# Mutating an antibody Fv against a Pedobacter DUF3168 domain-containing protein

Target sequence: MSYSSIEIVNVLNQTIANSILMSDAQRPNGSIYKDERPTGSVLEDLVILALSFDREDVQQGVLKLNIYVPNLVFPDRPEDKYLPDTVRMLYLSRLANTALGEGEEIWDPSGKFCFEILMDKIEHNEAREHYVSFDIQFYAIN

Starting Fv: VH: QVQLQQPGTELVKPGASVKLSCKASGYTFTSHWMHWVKQRPGQGLEWIGHINPRYDVTNYNEKFKRMATLTVDKSSSTAYMQLSSLTSEDSAVYYCAREEKERINAMAYWGQGTSVTVSS VL: EIQMTQTTSSLSASLGDRVTISCRASQDIDRYLNWYQQKPDGTVKLLIYYTNSLQSGVPSRFSGSGSGTDYSLTISNLEQEDIATYFCQQQFDLPLTFGGGTKLEIK

Predicted structure:
């Protein structure tokens, strides 16, 4: 029997929660959410999305991890509110790479779920909020 | 308003264990990491570790990892620290402290501390 | 782990004085440095975070400065309620570590 998207997302959620990404002294100050973060959040939230998966004996698919970083604030130029904080984004990107295997596969404690970062890039949404976006390959053994 | 309520004193025999409580109120308990800090007279403050109440995730100062265990009870909004195999060196005041969301690892709210005395 | 050193363990000053308390880290901590006040009754308050940012409700006579390994807390116009022990704390790396404290007394 294959795993649901919710089950896979829950495993990645707990994997991240147990990792250096959330235990580092300079960790993101937000929380981990599935699909959406709270409207109007100004915190460095993590959002996990399920993009695709199959229902084979070795189930596989792609998850997305978005790490939000507030735009730069200029007290003397409040109109400049859409500039990304690329220094902070770089730090959190490196931390996430470390947490998720440094370019190699990582396994959950059960040995049934495997994750690997495929790529990352800086993106923004319609509200001009910036985030680092990771595409994460997963494998699940039934 | 944020409050962290700790019992004032605990008397413990050497070799025994104690479970210290920190009852939180005035905020959403699962939204903030909780820290524990030890203070012996004349030795200053030592960070023991912290716990994320949402995920039950802990990080410990290696010095305390073999004797301290951090847990939470979400239903009562209470953080706990169990100290085991106590010696006279463990006689100290133990604080719980909560950070702000925006300013991680800066302990903005402190309990009054529990004075633990280990004596025979 | 990062060692935090406050070489002055005790300091006496008069009301109205300007007092500076020093703190040194064993490595560069990139301004990830907080200051705490502990009153004689044991009550602990965060005064300053990230070197020079004032915690809400803290009087403006408290200020912080520093970079790299060297940091300081300054109290201008010293008041009776400032009798306390002051601790620095780094948040650059785990374990979080504190300085040994500087006890401030009024002459």
């Amino acid at each position: 029997m294959s795993y649901s998207s919710i089950e896979i997302v829950n495993v990645l959620n707990q994997t991240i929660a147990n990792s250096i990404l959330m235990s580092d002294a300079q960790r993101p100050n937000g929380s981990i959410y599935k699909d959406e973060r709270p409207t109007g959040s100004v915190l460095e939230d993590l959002v996990i999305l399920a993009l695709s998966f199959d229902r084979e004996d070795v189930q596989q698919g792609v998850l997305k991890l978005n790490i939000y970083v507030p735009n730069l604030v200029f007290p003397d130029r409040p109109e400049d509110k859409y500039l990304p904080d690329t220094v902070r984004m770089l730090y959190l990107s490196r931390l996430a790479n470390t947490a998720l295997g440094e370019g190699e596969e990582i396994w959950d404690p059960s040995g049934k779920f495997c994750f690997e970062i495929l790529m990352d890039k800086i993106e923004h949404n319609e509200a001009r909020e910036h985030y680092v976006s990771f595409d994460i390959q997963f494998y699940a053994i039934n | 308003q944020v409050q962290l309520q700790q019992p004032g004193t605990e008397l413990v025999k050497p070799g025994a264990s104690v479970k210290l409580s920190c009852k939180a109120s005035g905020y959403t308990f699962t939204s903030h990491w909780m820290h524990w800090v030890k203070q012996r007279p004349g030795q200053g403050l030592e960070w023991i570790g912290h716990i994320n109440p949402r995920y039950d995730v802990t990080n410990y100062n290696e010095k305390f990892k073999r004797m301290a265990t951090l847990t939470v009870d979400k239903s009562s909004s209470t953080a706990y620290m169990q100290l085991s195999s106590l010696t006279s060196e463990d006689s100290a005041v133990y604080y719980c402290a909560r950070e702000e969301k925006e300013r991680i690892n800066a302990m903005a709210y402190w309990g009054q501390g529990t004075s633990v005395t280990v004596s025979s | 782990e990062i060692q935090m050193t406050q070489t002055t363990s005790s300091l006496s000053a008069s009301l109205g004085d300007r007092v500076t308390i020093s703190c040194r880290a064993s490595q560069d901590i990139d301004r990830y440095l907080n200051w705490y006040q502990q009153k004689p009754d044991g009550t602990v308050k965060l005064l300053i975070y990230y070197t020079n940012s004032l915690q809400s409700g803290v009087p403006s006579r408290f200020s912080g400065s520093g970079s790299g390994t060297d940091y300081s807390l300054t109290i201008s116009n010293l008041e009776q309620e400032d009798i306390a022990t002051y601790f620095c704390q780094q948040q650059f790396d785990l374990p979080l570590t504190f300085g040994g404290g500087t006890k401030l007394e009024i002459k």

The site on the DUF3168 protein centers on a loop containing Ala25, Gln26, Arg27 and Asn29, flanked by helical Ala17 and Asn18 and by Ile32 on a strand. Antibody residues carry H: (heavy) or L: (light) and are numbered sequentially along each chain; unprefixed residues belong to the target.

All structures and binding effects here are computed, not measured. Each round mutates the reference, the best design so far, which changes only where stated.

## Round 1

H:tryptophan 33 to tyrosine is paired with L:leucine 94 to lysine. The CDR-H1 tryptophan lies against Arg27, and the CDR-L3 leucine against Ala25. Versus the reference, the variant is predicted to be a far weaker binder. No reliable binding geometry emerges, so contacts cannot explain the loss.

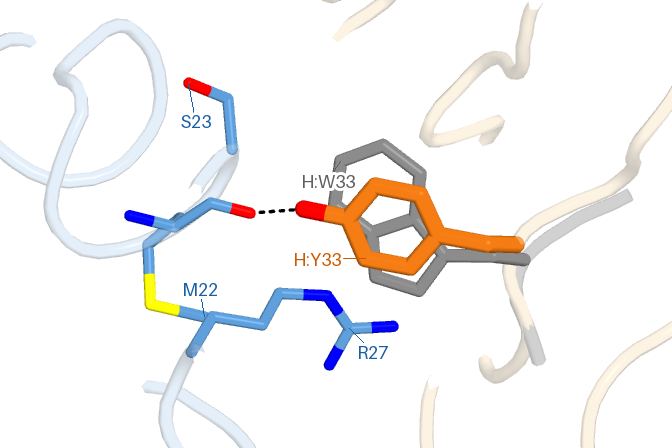
H:tryptophan 33 to tyrosine near Met22, Ser23 and Arg27, with the old side chain gray, the new one orange and target residues blue. These views use one predicted model apiece and draw its polar contacts as dashes; a bond that most other predictions lack is treated as absent in the text.

## Round 2

The mutations are H:valine 57 to isoleucine and L:phenylalanine 92 to isoleucine. The CDR-H2 valine rests on Ala17 and Asn18, while the phenylalanine's backbone hydrogen-bonds to Gln26. This binder is expected to grip the target far worse. H:Ile57 retains only Ala17, and L:Ile92 merely grazes Ala25 and Gln26. These losses may outweigh a new hydrogen bond from H:Asn59 to the Ser23 backbone.

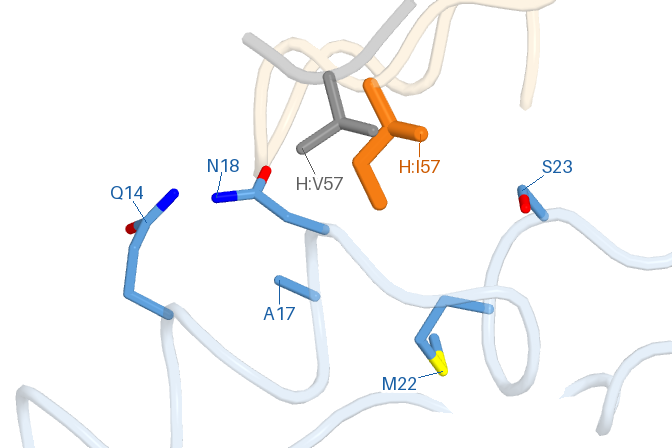
H:valine 57 to isoleucine beside Ala17 and Asn18.

## Round 3

H:isoleucine 104 to arginine replaces a CDR-H3 side chain nestled against Gln26, Arg27 and Asn29. In the model, it appears to compromise binding. The arginine keeps that packing and adds a hydrogen bond to the Arg27 backbone and a salt bridge with Glu44, while H:Asn105 hydrogen-bonds to Arg27. However, its positive charge approaches Arg88, and repulsion may exceed the gains.

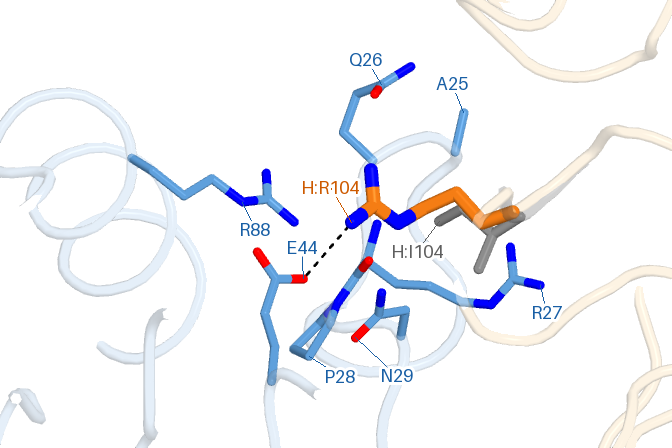
H:isoleucine 104 to arginine with Arg27, Glu44 and Arg88.

## Round 4

This round combines H:tryptophan 33 to tyrosine, H:valine 57 to alanine and L:leucine 94 to lysine. The original residues contact Arg27, the Ala17–Asn18 pair and Ala25, respectively. Predicted affinity falls sharply. As in round 1, the placement is too uncertain to reveal a cause.

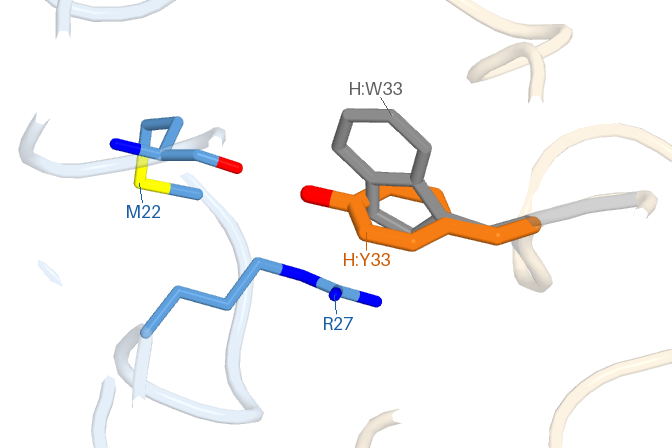
H:tryptophan 33 to tyrosine, overlaid on the reference pose near Met22 and Arg27.

## Round 5

H:tyrosine 55 to arginine removes a CDR-H2 residue that packs against Ala17 and Ile32 and hydrogen-bonds to the Ile32 backbone. The variant is probably a far weaker binder, according to the calculation. It has no dependable pose, but a flexible, charged chain is plausibly a poor substitute for a ring on this nonpolar patch.

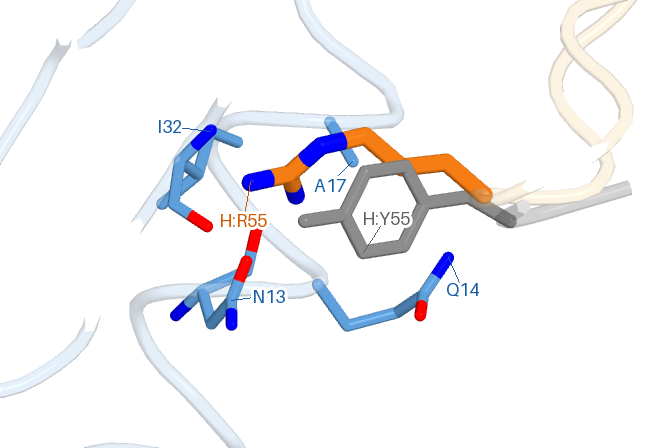
H:tyrosine 55 to arginine, overlaid on the reference pose near Ala17 and Ile32.

## Round 6

H:tryptophan 33 to tyrosine accompanies H:arginine 54 to tryptophan. The old tryptophan covers Arg27, whereas the arginine only brushes Ser31 and Ile32. This binder is predicted to grip better and becomes the reference.

H:Tyr33 still packs against Arg27 and also hydrogen-bonds to the Met22 backbone. H:Trp54 makes no lasting contact, and neighboring H:Tyr55 gains a hydrogen bond to Asn13. A ring bearing a hydroxyl may suit H:33 by combining packing with polar bonding, though neither mutation is tested alone.

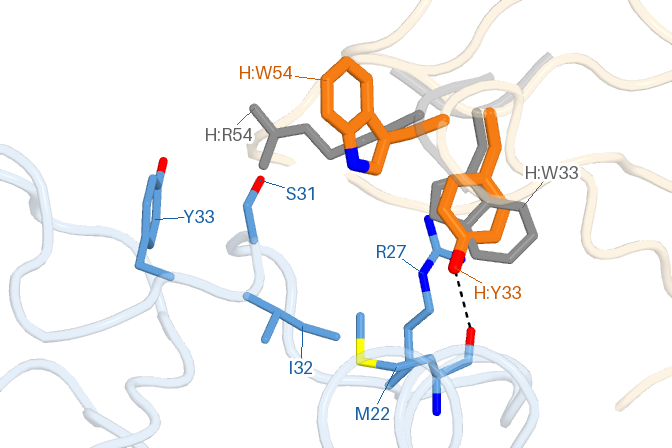
H:tryptophan 33 to tyrosine and H:arginine 54 to tryptophan with Met22, Arg27, Ser31 and Ile32.

## Round 7

L:aspartate 93 to glutamate lengthens a CDR-L3 residue that scarcely reaches Ala25. The mutation appears neutral for predicted binding and is not retained. L:Tyr32 gains a hydrogen bond to Gln26, but the glutamate remains peripheral and keeps the same charge, which likely explains the similar result.

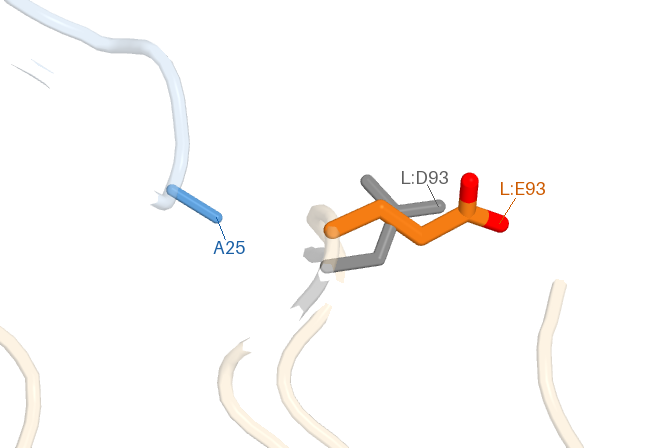
L:aspartate 93 to glutamate beside Ala25.

## Round 8

H:isoleucine 104 to arginine is tested on the updated reference, where the isoleucine still contacts Gln26, Arg27 and Asn29. Computed affinity falls. The arginine again bonds to Glu44 and the Arg27 backbone, and L:Tyr32 hydrogen-bonds to Gln26, but packing on Asn29 disappears. Proximity to Arg88 recurs, supporting the inference that positive charge is unwelcome here.

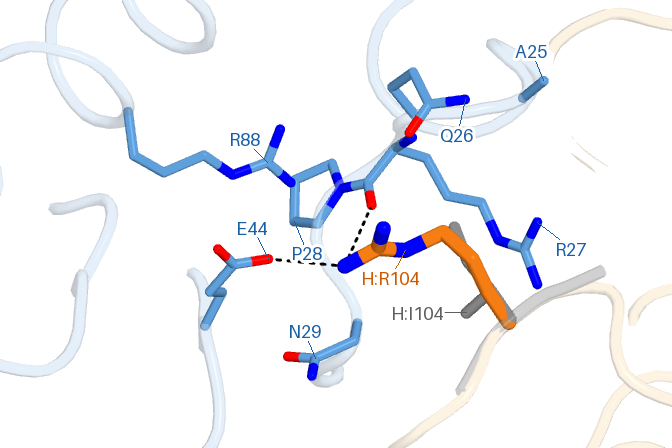
H:isoleucine 104 to arginine with Asn29, Glu44 and Arg88.

## Round 9

The mutations are H:tyrosine 55 to leucine, H:asparagine 105 to aspartate and L:leucine 94 to glycine. The tyrosine hydrogen-bonds to Asn13 and packs against it, Ala17 and Ile32. The asparagine bonds to the backbone of Ala25, which the leucine also touches. The variant is predicted to bind far more weakly. No credible pose results. Aspartate lacks asparagine's hydrogen-bond donor and glycine has no side chain to pack, so both Ala25 contacts may suffer alongside those of the ring.

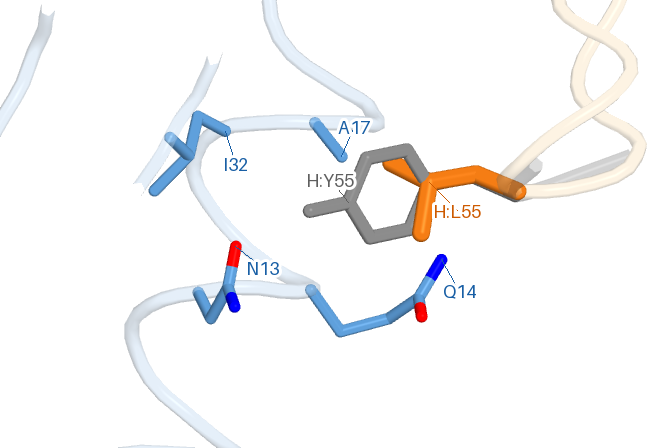
H:tyrosine 55 to leucine, overlaid on the reference pose near Asn13, Ala17 and Ile32.

## Round 10

The same positions receive H:tyrosine 55 to asparagine, H:asparagine 105 to glutamate and L:leucine 94 to tryptophan, altering the same contacts with Asn13, Ala17, Ile32 and Ala25. The expected grip is far worse, again without a trustworthy pose. Both this variant and the last lose the H:55 ring and the H:105 donor, but individual effects cannot be separated.

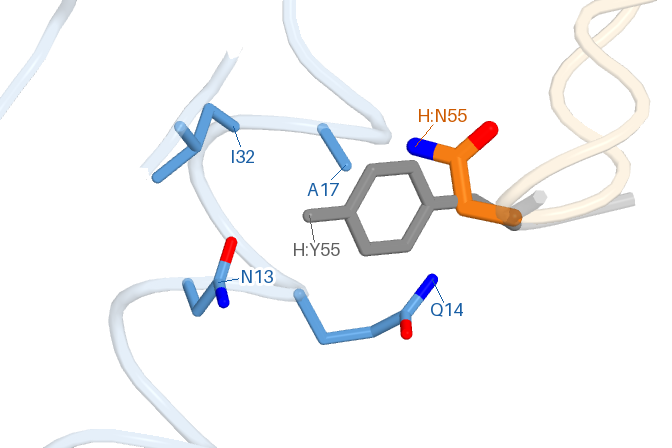
H:tyrosine 55 to asparagine, overlaid on the reference pose near Asn13, Ala17 and Ile32.

## Round 11

H:isoleucine 104 to leucine joins L:leucine 94 to isoleucine. The former residue lies along Gln26, Arg27 and Asn29, the latter against Ala25. The pair appears to compromise modelled binding. L:Ile94 keeps its contact, but H:Leu104 loses Gln26, and the backbone hydrogen bond from H:Glu102 to Asn29 disappears. Altered branching may disturb how CDR-H3 fits the loop, although either mutation could contribute.

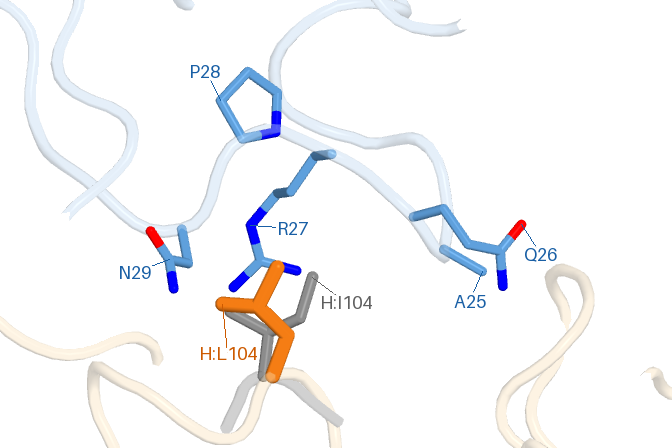
H:isoleucine 104 to leucine beside Gln26, Arg27 and Asn29.

## Round 12

H:valine 57 to alanine shortens a side chain that now rests on Asn18. Predicted affinity rises, and the variant becomes the reference.

The alanine only skims Ala17 and Asn18, but H:Tyr55 gains packing and a backbone hydrogen bond with Gln14, and H:Asn59 settles against Ser23. Less bulk probably lets CDR-H2 sit closer to the helix, consistent with the poorer isoleucine-containing variant of round 2.

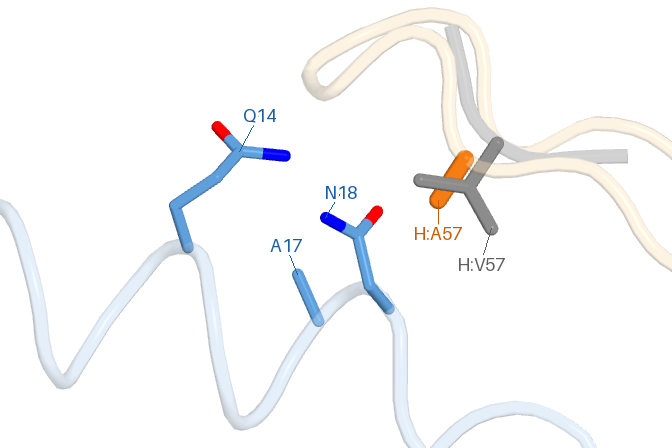
H:valine 57 to alanine beside Gln14, Ala17 and Asn18.

## Round 13

The mutations are H:tryptophan 54 to glutamate, H:glutamate 100 to aspartate and L:leucine 94 to lysine. Neither heavy-chain residue steadily contacts the target, while the leucine packs against Asp24 and Ala25. The variant is computed to be the stronger binder and becomes the reference.

H:Glu54 and H:Asp100 likewise make no steady contact. L:Lys94 keeps Ala25 and hydrogen-bonds to the Ser23 backbone, as suits a hydrocarbon stem ending in an amine. The lysine is not isolated, however, and its presence in rounds 1 and 4 suggests that its effect depends on the surrounding sequence.

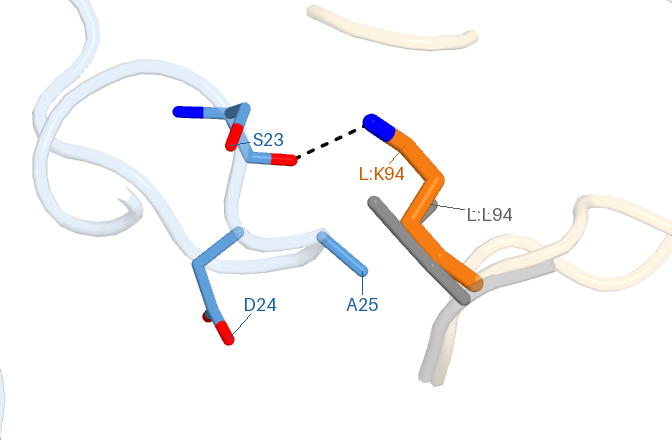
L:leucine 94 to lysine beside Ser23, Asp24 and Ala25.

## Round 14

H:tyrosine 33 to glutamate replaces the residue that packs against Arg27 and bonds to the Met22 backbone. This binder is predicted to grip far worse. Glutamate forms a salt bridge with Arg27 but loses both tyrosine contacts. H:Lys101 and H:Asn105 gain contact with Asn29, while H:His50 leaves Ser23, H:Glu102 leaves Leu43 and H:Ile104 leaves Arg27. The ring seems to support surrounding packing in a way that charge pairing cannot.

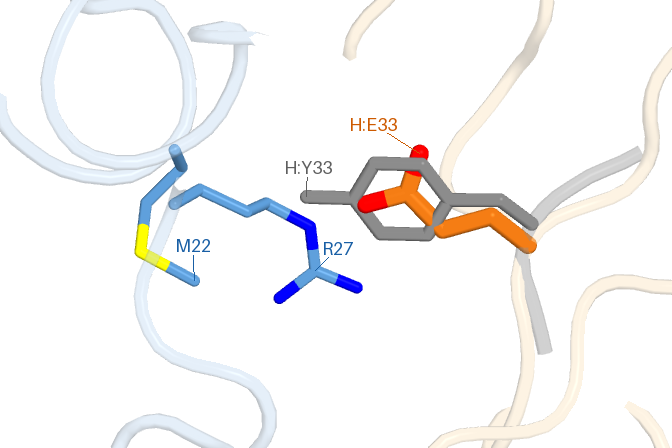
H:tyrosine 33 to glutamate with Met22 and Arg27.

## Round 15

H:tyrosine 33 to arginine is combined with H:glutamate 99 to methionine and L:aspartate 93 to leucine. The tyrosine contacts Met22 and Arg27, the glutamate forms a salt bridge with Arg27, and the aspartate grazes Ala25. Together they appear to compromise predicted binding severely. The Fv adopts a different pose, with H:Arg33 pairing with Glu105 and Glu116, L:Leu93 touching Gln60, and H:Met99 making no steady contact. Removing Arg27's acidic partner while placing a positive charge nearby plausibly disfavors the original site.

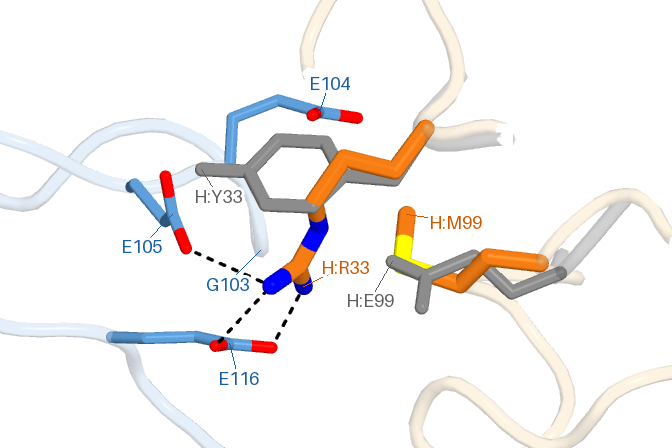
H:tyrosine 33 to arginine and H:glutamate 99 to methionine near Glu105 and Glu116, with the reference binder overlaid on the new pose.

## Round 16

The mutations are H:tyrosine 55 to aspartate and H:glutamate 99 to lysine. The tyrosine spans Asn13, Gln14, Ala17 and Ile32, and the glutamate pairs with Arg27. Expected affinity falls steeply, and no convincing pose remains. Loss of the ring and repulsion between lysine and Arg27 are both plausible causes.

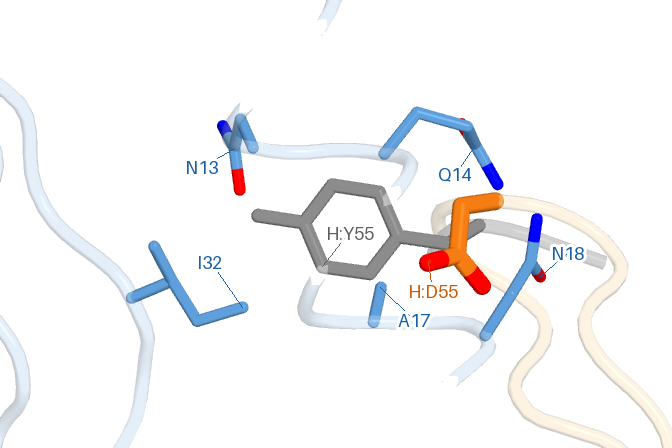
H:tyrosine 55 to aspartate, overlaid on the reference pose near Asn13, Gln14, Ala17 and Ile32.

## Final design

The best design overall comes from round 13: VH: QVQLQQPGTELVKPGASVKLSCKASGYTFTSHYMHWVKQRPGQGLEWIGHINPEYDATNYNEKFKRMATLTVDKSSSTAYMQLSSLTSEDSAVYYCAREDKERINAMAYWGQGTSVTVSS VL: EIQMTQTTSSLSASLGDRVTISCRASQDIDRYLNWYQQKPDGTVKLLIYYTNSLQSGVPSRFSGSGSGTDYSLTISNLEQEDIATYFCQQQFDKPLTFGGGTKLEIK

It differs from the start by H:Tyr33, H:Glu54, H:Ala57, H:Asp100 and L:Lys94. Its interface is confidently modelled, and its predicted binding is far stronger.

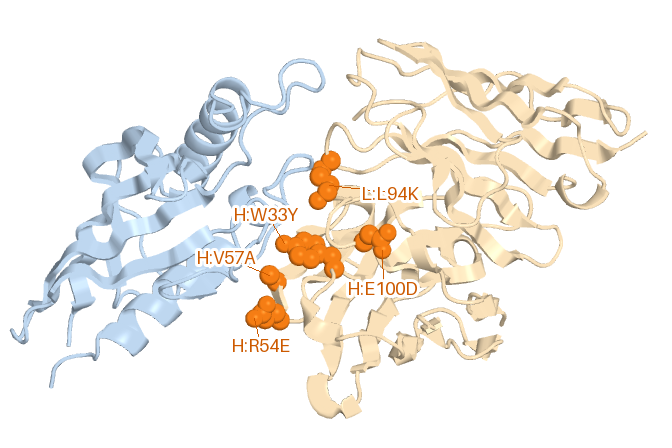
The final complex, with the target pale blue, the binder pale orange and side chains differing from the start as orange spheres.

## What the target wants

Around Arg27, the predictions favor a ring at H:33, an acid at H:99 and isoleucine at H:104. Along the helix, they favor tyrosine at H:55, reaching Asn13, Gln14, Ala17 and Ile32, with a small residue at H:57.

The target's loop backbone offers hydrogen bonds to H:Tyr33 at Met22, L:Lys94 at Ser23 and H:Asn105 at Ala25, though these preferences rest on combined mutations. L:Tyr32 and the backbones of L:Gln91 and L:Phe92 hold Gln26, while H:Lys101 and H:Glu102 engage Asn29, Ser31 and Leu43.

The predictions disfavor replacing either ring with a charged residue, adding bulk at H:57, and bringing positive charge near Arg27 or Arg88. A new salt bridge is not enough when it comes with lost packing or nearby repulsion.